# Reading a nanobody interface on a polymerase domain

The target, a bacterial poly-beta-hydroxybutyrate polymerase N-terminal domain-containing protein: MEETGRTDVHSREAWTNWYLAWTSWQIASEGMPEYEVFKRARSPYETLSAREDRPETNGQHSWADLARADTEFQRAWRDWQRASGGMPEFSSYLLALDQWERVAPREPVETGSASD

The starting nanobody: QVQLAETGGGLVQPGGARTLSCAASESRFRISVMGWYRQAPGKPRELVAEIILEDILRYGDSLKGRFTISRDNAANTVNLQMNNLAPEDTALYYCNAGVSKRRFFTRYWGQGTQVTVSS

The site is largely helical and rich in aromatic residues, including the target's Trp15, Trp18, Tyr19, Trp22, Phe73 and Trp77, with its charged Arg12, Arg42 and Glu46 alongside. Every structure and binding effect described here is a computed prediction, not a measurement.

Numbering runs sequentially along each chain, without an antibody scheme. Each mutant is built on the best design so far, the incumbent, and compared with it.

## CDR3 and the CDR2 salt bridge

What does Lys101Arg do at a CDR3 position with no steady hold on the target? The calculation sees little difference. Arginine keeps the charge and finds no lasting partner either, so the starting design stays.

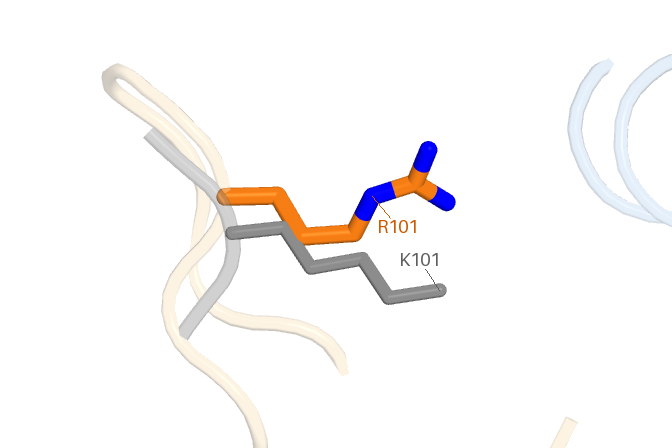
Lys101Arg, with the old side chain gray and the new one orange; target residues, blue in these close-ups, are too distant to be drawn here. Throughout, dashed lines are the polar contacts of just the one model drawn; some don't hold up in repeat predictions, and the text doesn't count them.

Can CDR2 accept Asp55Gly, given that the aspartate forms a salt bridge with the target's Arg12? The mutant underperforms in silico, and its placement becomes uncertain. Glycine cannot pair with arginine and also loosens the backbone, either of which could matter.

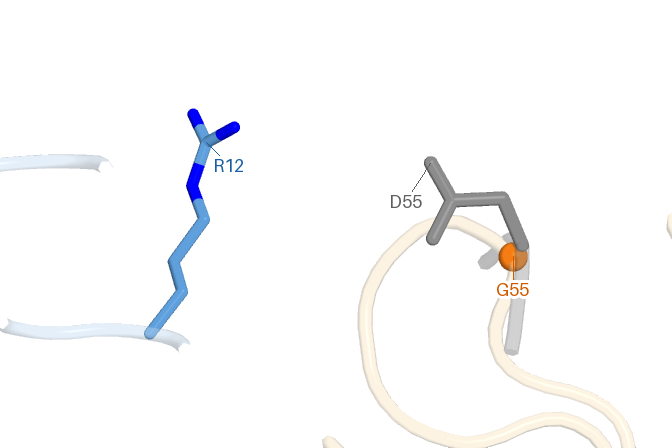
Asp55Gly beside the target's Arg12.

What about Ser100Lys/Phe104Val/Phe105Trp? Ser100 hydrogen-bonds to the target's Trp15 and rests on its Trp18. Phe104 meets the target's Trp22, Phe73 and Trp77, while Phe105 lies against its Trp15, Trp18, Tyr19 and Trp22. This mutant is expected to be a weaker binder and has no reliable docking position. Resizing so much of the aromatic contact may spoil the fit, but no single change can be blamed.

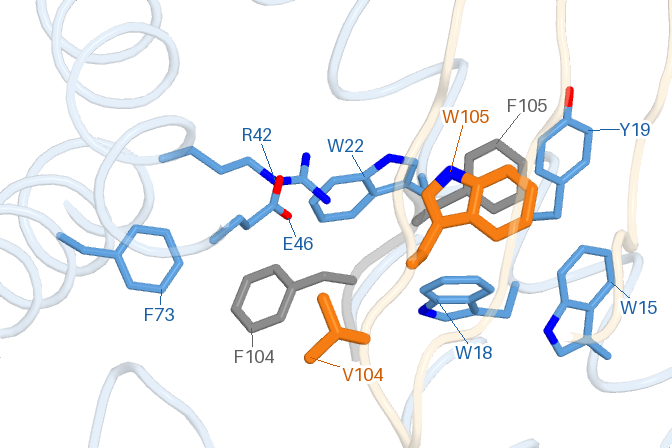
Phe105Trp and Phe104Val laid onto the earlier design's pose, near the target's Trp15, Trp18, Tyr19, Trp22 and Phe73.

Does Arg102Thr matter, when the arginine only grazes the target's Trp100 and Glu107? The prediction hardly moves. Threonine makes no steady contact, and a backbone hydrogen bond from the binder's Phe105 to the target's Arg42 disappears without evident cost.

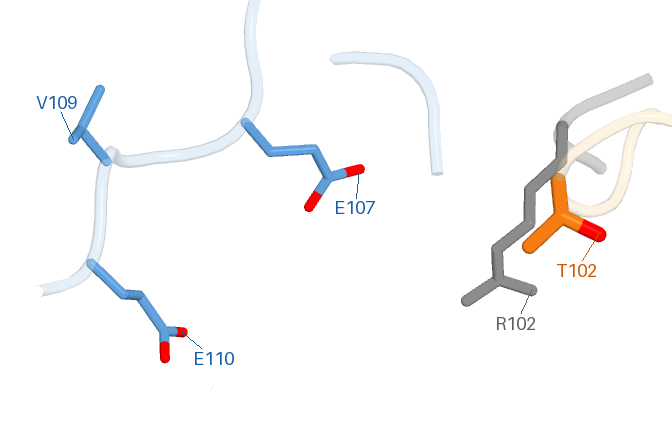
Arg102Thr with the target's Glu107, Val109 and Glu110.

How does Arg30Lys/Phe104Trp/Thr106Ser fare? Arg30 has no steady partner, Phe104 sits among the target's Trp22, Phe73 and Trp77, and Thr106 hydrogen-bonds to its Glu46. The mutant outperforms the incumbent in silico by a wide margin and replaces it.

The pose shifts. Lys30 stays unengaged, Trp104 also reaches the target's Phe38 and Tyr45, and Ser106 bonds to both its Arg42 and Glu46. The binder's Arg107 gains hydrogen bonds to the target's Gln26 and Arg42, and its Tyr108 to Glu46, while Phe105 loses its backbone bond. A larger ring and a smaller hydroxyl side chain plausibly seat CDR3 better, though the credit belongs to the set.

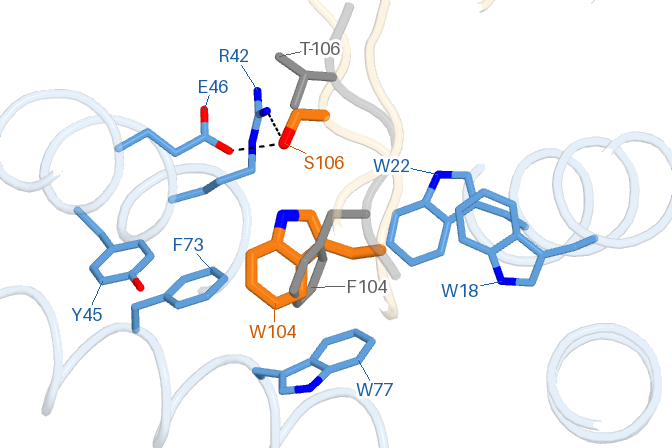
Phe104Trp and Thr106Ser among the target's Trp22, Arg42, Tyr45, Glu46, Phe73 and Trp77.

## CDR1 and the face around the target's Trp15

What follows from Phe29Val, which shrinks a CDR1 ring resting on the target's Glu110? The calculation has no real preference. Valine loses the contact, suggesting that it contributes little.

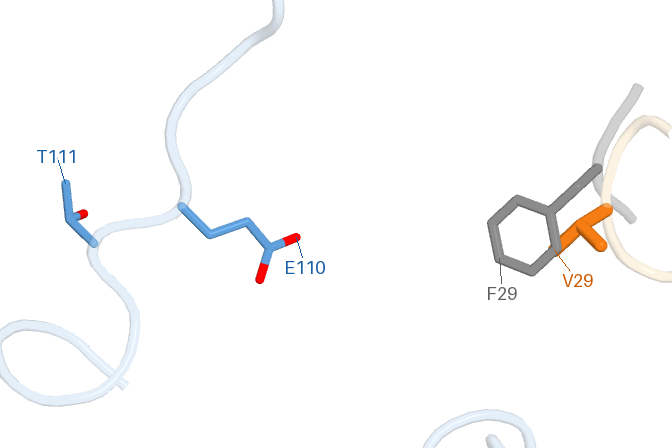
Phe29Val near the target's Glu110 and Thr111.

How does the site respond to Ser32Phe/Ser100Leu/Lys101Arg? Both serines touch the target's Trp15, Ser100 also meets its Trp18, and Lys101 now lies against its Glu110. The mutant is heavily disfavored by the calculation, with no dependable pose. Lys101Arg was neutral earlier, so crowding at the serine positions is the likelier explanation, although neither is isolated.

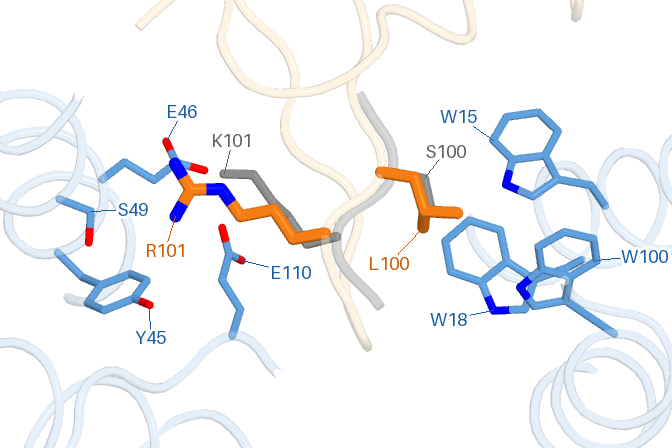
Ser100Leu and Lys101Arg with the target's Trp15, Trp18 and Glu110.

And Ser32Asn alone, at that same contact with the target's Trp15? Predicted binding is essentially unchanged. Asparagine still lies against the ring, so a modest polar side chain seems to fit. The incumbent keeps serine.

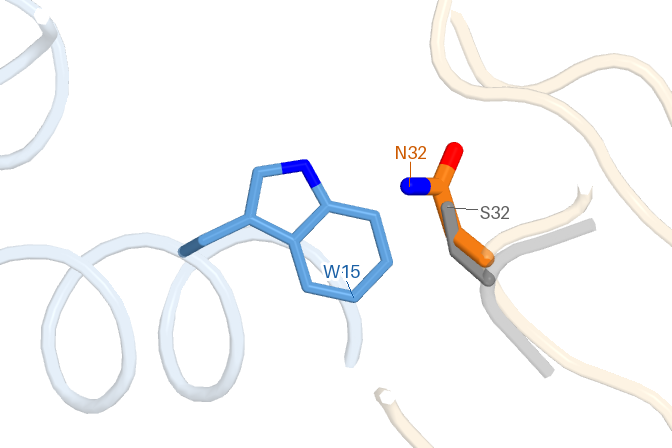
Ser32Asn against the target's Trp15.

## The aromatic cluster and its flanks

What happens with Arg28Lys/Arg103Gly/Trp104Tyr? Arg28 has no steady contact in this pose. Arg103 makes a salt bridge to the target's Glu101 and a backbone hydrogen bond to its Tyr93, and Trp104 occupies the cluster around its Trp22, Phe73 and Trp77.

The mutant performs on a par with the incumbent in silico and is not adopted. Lys28 stays free, and Gly103 keeps the backbone bond, which needs no side chain. Tyr104 retains most of the packing and hydrogen-bonds to the target's Glu46, perhaps offsetting the lost salt bridge.

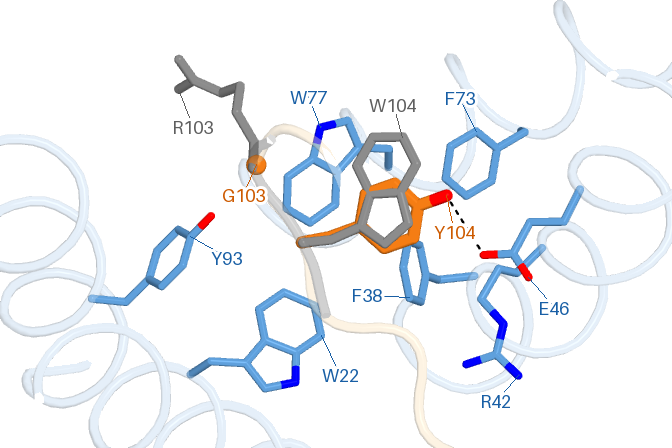
Trp104Tyr and Arg103Gly with the target's Trp22, Glu46, Phe73, Trp77 and Tyr93.

What does the charge reversal Arg58Glu do, where the arginine leans on the target's Leu20? A weaker binder is expected. Glutamate makes no steady contact, probably because it lacks the reach that lets arginine cover a hydrophobic neighbor, though charge could also play a part.

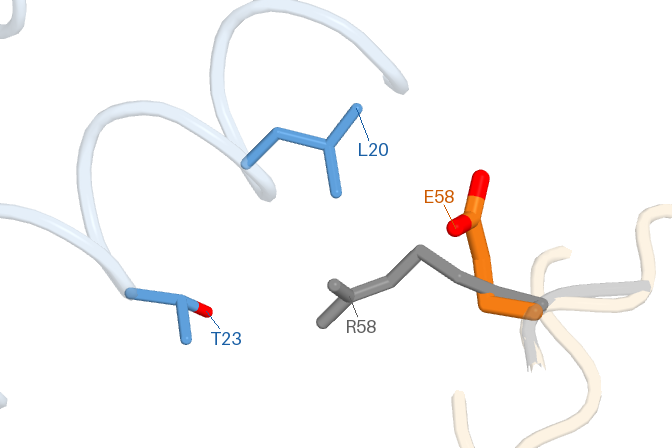
Arg58Glu near the target's Leu20 and Thr23.

Would Phe29Met, putting a flexible chain in place of the ring on the target's Glu110, make a difference? Hardly any, by the calculation. Like valine, methionine lets go of the target, again suggesting a peripheral position.

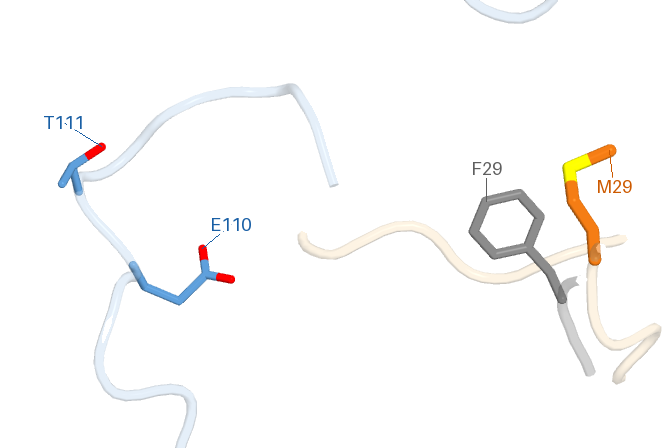
Phe29Met near the target's Glu110 and Thr111.

What of Glu50Trp/Arg103Leu/Phe105Leu? Glu50 hydrogen-bonds to the target's Tyr19, Arg103 engages its Tyr93 and Glu101, and Phe105 spans its Trp15, Trp18, Tyr19 and Trp22. This mutant underperforms badly in silico and cannot be placed with confidence. Since an earlier mutant tolerated glycine at 103, suspicion falls more on the bulk added at 50 and the ring lost at 105.

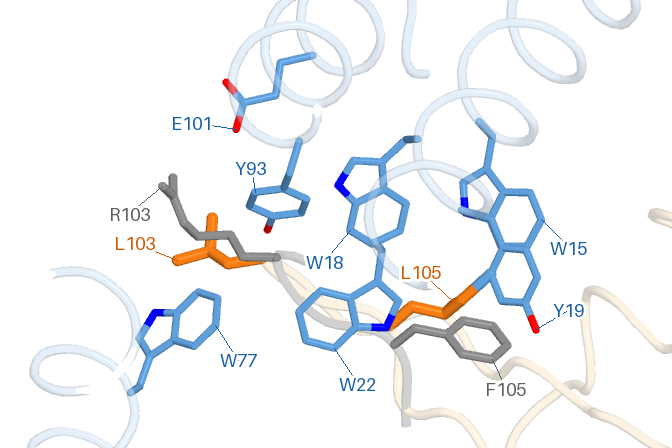
Phe105Leu and Arg103Leu with the target's Trp15, Trp18, Tyr19, Trp22, Tyr93 and Glu101.

How about Asp55Glu, which lengthens the acid paired with the target's Arg12 by one carbon? The calculation disfavors it. The salt bridge survives, so the contacts do not explain the loss. Together with the glycine result, this suggests that aspartate's geometry matters as well as its charge.

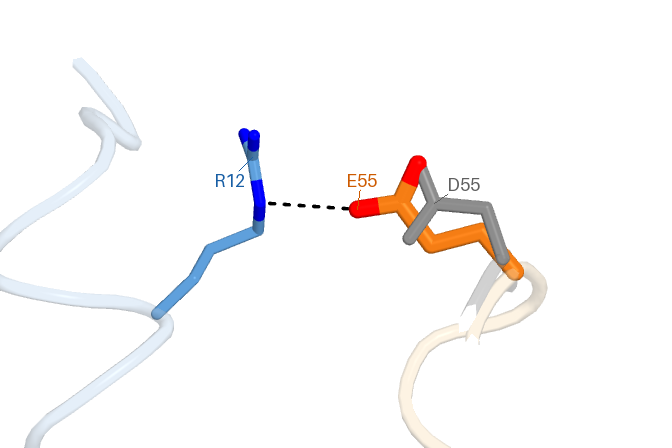
Asp55Glu beside the target's Arg12.

What comes of Ile56Tyr/Ser100Leu/Tyr108Met? Ile56 only brushes the target's Arg12 and Thr16, Ser100 nestles against its Trp15 and Trp18, and Tyr108 hydrogen-bonds to its Glu46. The mutant is expected to be a much weaker binder, and no trustworthy pose emerges. Methionine cannot replace the tyrosine's hydroxyl. Every mutant enlarging Ser100 has also lost ground, which hints at tight space there, but each carried other changes.

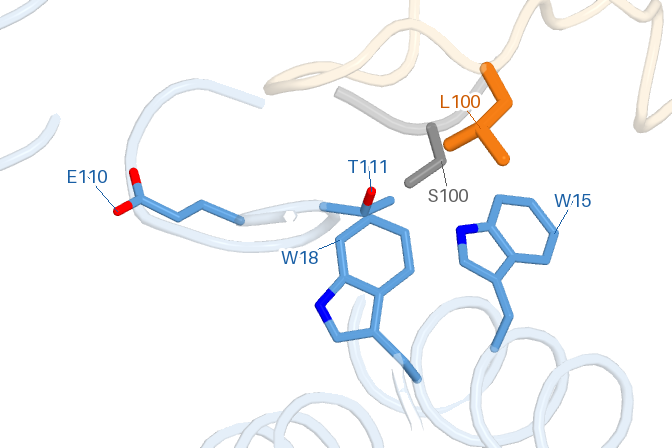
Ser100Leu with the target's Trp15 and Trp18.

## Around the target's Tyr19, Trp15 and Arg42

What does Arg107Gln do, when the arginine hydrogen-bonds to the target's Tyr19, Thr23 and Gln26 and, through its backbone, to Arg42? The two designs come out about level in silico. Glutamine merely skims the target's Gln26. The binder's Phe105 regains its backbone bond to Arg42, while its Tyr108 loses the bond to Glu46. Arginine's network apparently brings little net benefit.

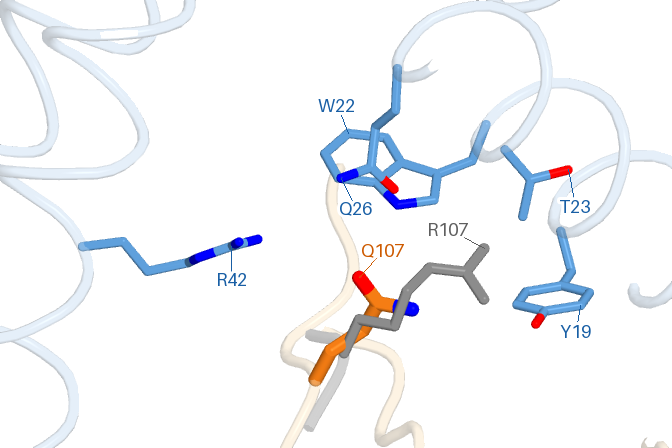
Arg107Gln with the target's Tyr19, Thr23, Gln26 and Arg42.

And Gly98Val, adding a side chain where CDR3 has no steady contact? The calculation favors it, and it becomes the incumbent. Valine packs against the target's Tyr19, probably filling unused space beside the ring, and it may also stiffen the base of the loop.

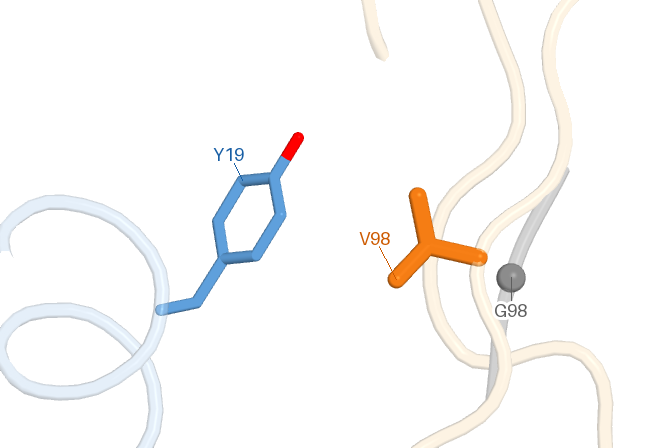
Gly98Val beside the target's Tyr19.

With Val98 in place, how does Ser32Asn behave at its contact with the target's Trp15? Once more, predicted binding stays about the same, and serine is retained. Asparagine keeps the contact, while hydrogen bonds from the binder's Gln1 to the target's Ser43 and Thr47 vanish at no apparent cost.

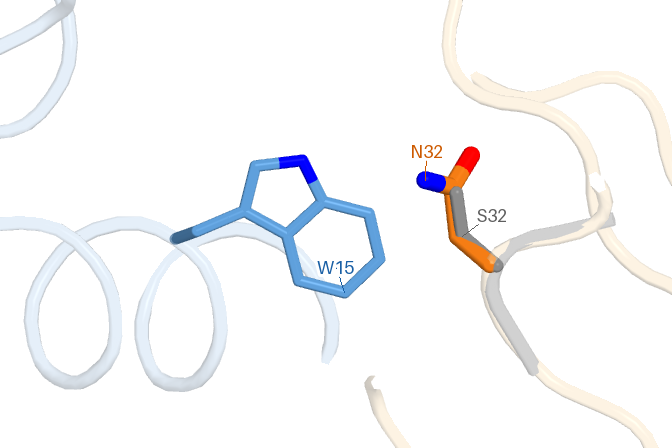
Ser32Asn against the target's Trp15.

What about Arg107Asp, reversing the charge of the residue bonded to the target's Tyr19, Thr23, Gln26 and Arg42? This mutant is expected to be a stronger binder and takes over as incumbent. Aspartate forms a salt bridge with the target's Arg42, and the binder's Phe105 regains its backbone bond there. The binder's Gln1 loses its hydrogen bonds, and Trp104 leaves the target's Phe38. Glutamine also removed the positive charge and restored that backbone bond, yet gained nothing, so the new charge pairing is the likely cause.

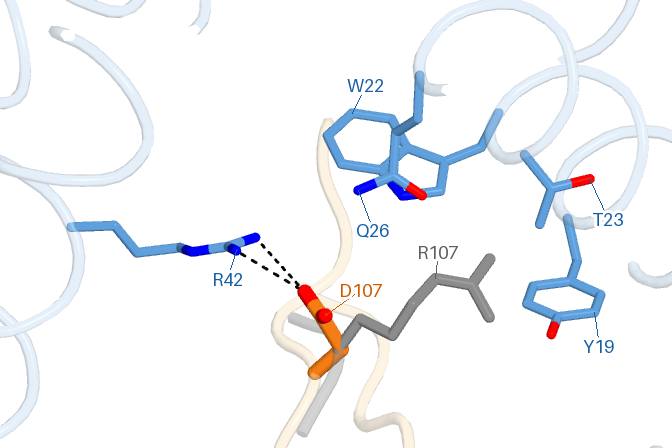
Arg107Asp with the target's Tyr19, Thr23, Gln26 and Arg42.

## What the target asks of a binder

The best design carries Arg30Lys/Gly98Val/Phe104Trp/Thr106Ser/Arg107Asp. It far outperforms the starting nanobody in silico, and its interface is predicted with confidence.

Its sequence: QVQLAETGGGLVQPGGARTLSCAASESRFKISVMGWYRQAPGKPRELVAEIILEDILRYGDSLKGRFTISRDNAANTVNLQMNNLAPEDTALYYCNAVVSKRRWFSDYWGQGTQVTVSS

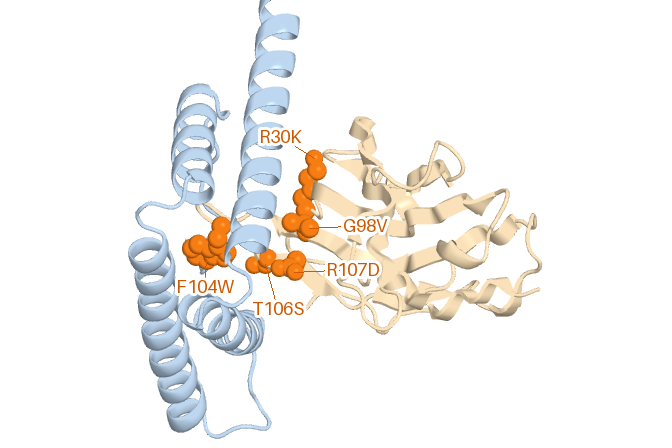
The whole final complex, with the target pale blue, the binder pale orange and side chains that differ from the start shown as orange spheres.

The predictions favor an aromatic center in the binder's CDR3: a large ring at 104 against the target's Trp22, Phe73 and Trp77, and phenylalanine at 105 across its Trp15, Trp18, Tyr19 and Trp22. Valine at 98 adds packing on the target's Tyr19, which the binder's Val33, Glu50 and Ile52 also contact.

Around this center, they favor short acids facing the target's arginines, with Asp55 at Arg12 and Asp107 at Arg42. The binder's Ser106 and Tyr108 supply hydroxyls for the target's Glu46, and its long Arg58 covers the target's Leu20. Binder positions 29, 101 and 102 look tolerant of the changes tried.

The calculations argue against removing or lengthening Asp55 and against glutamate at 58. Less certainly, because these changes came in groups, they discourage bulk at binder positions 32, 50 and 100, and giving up the rings at 104 and 105.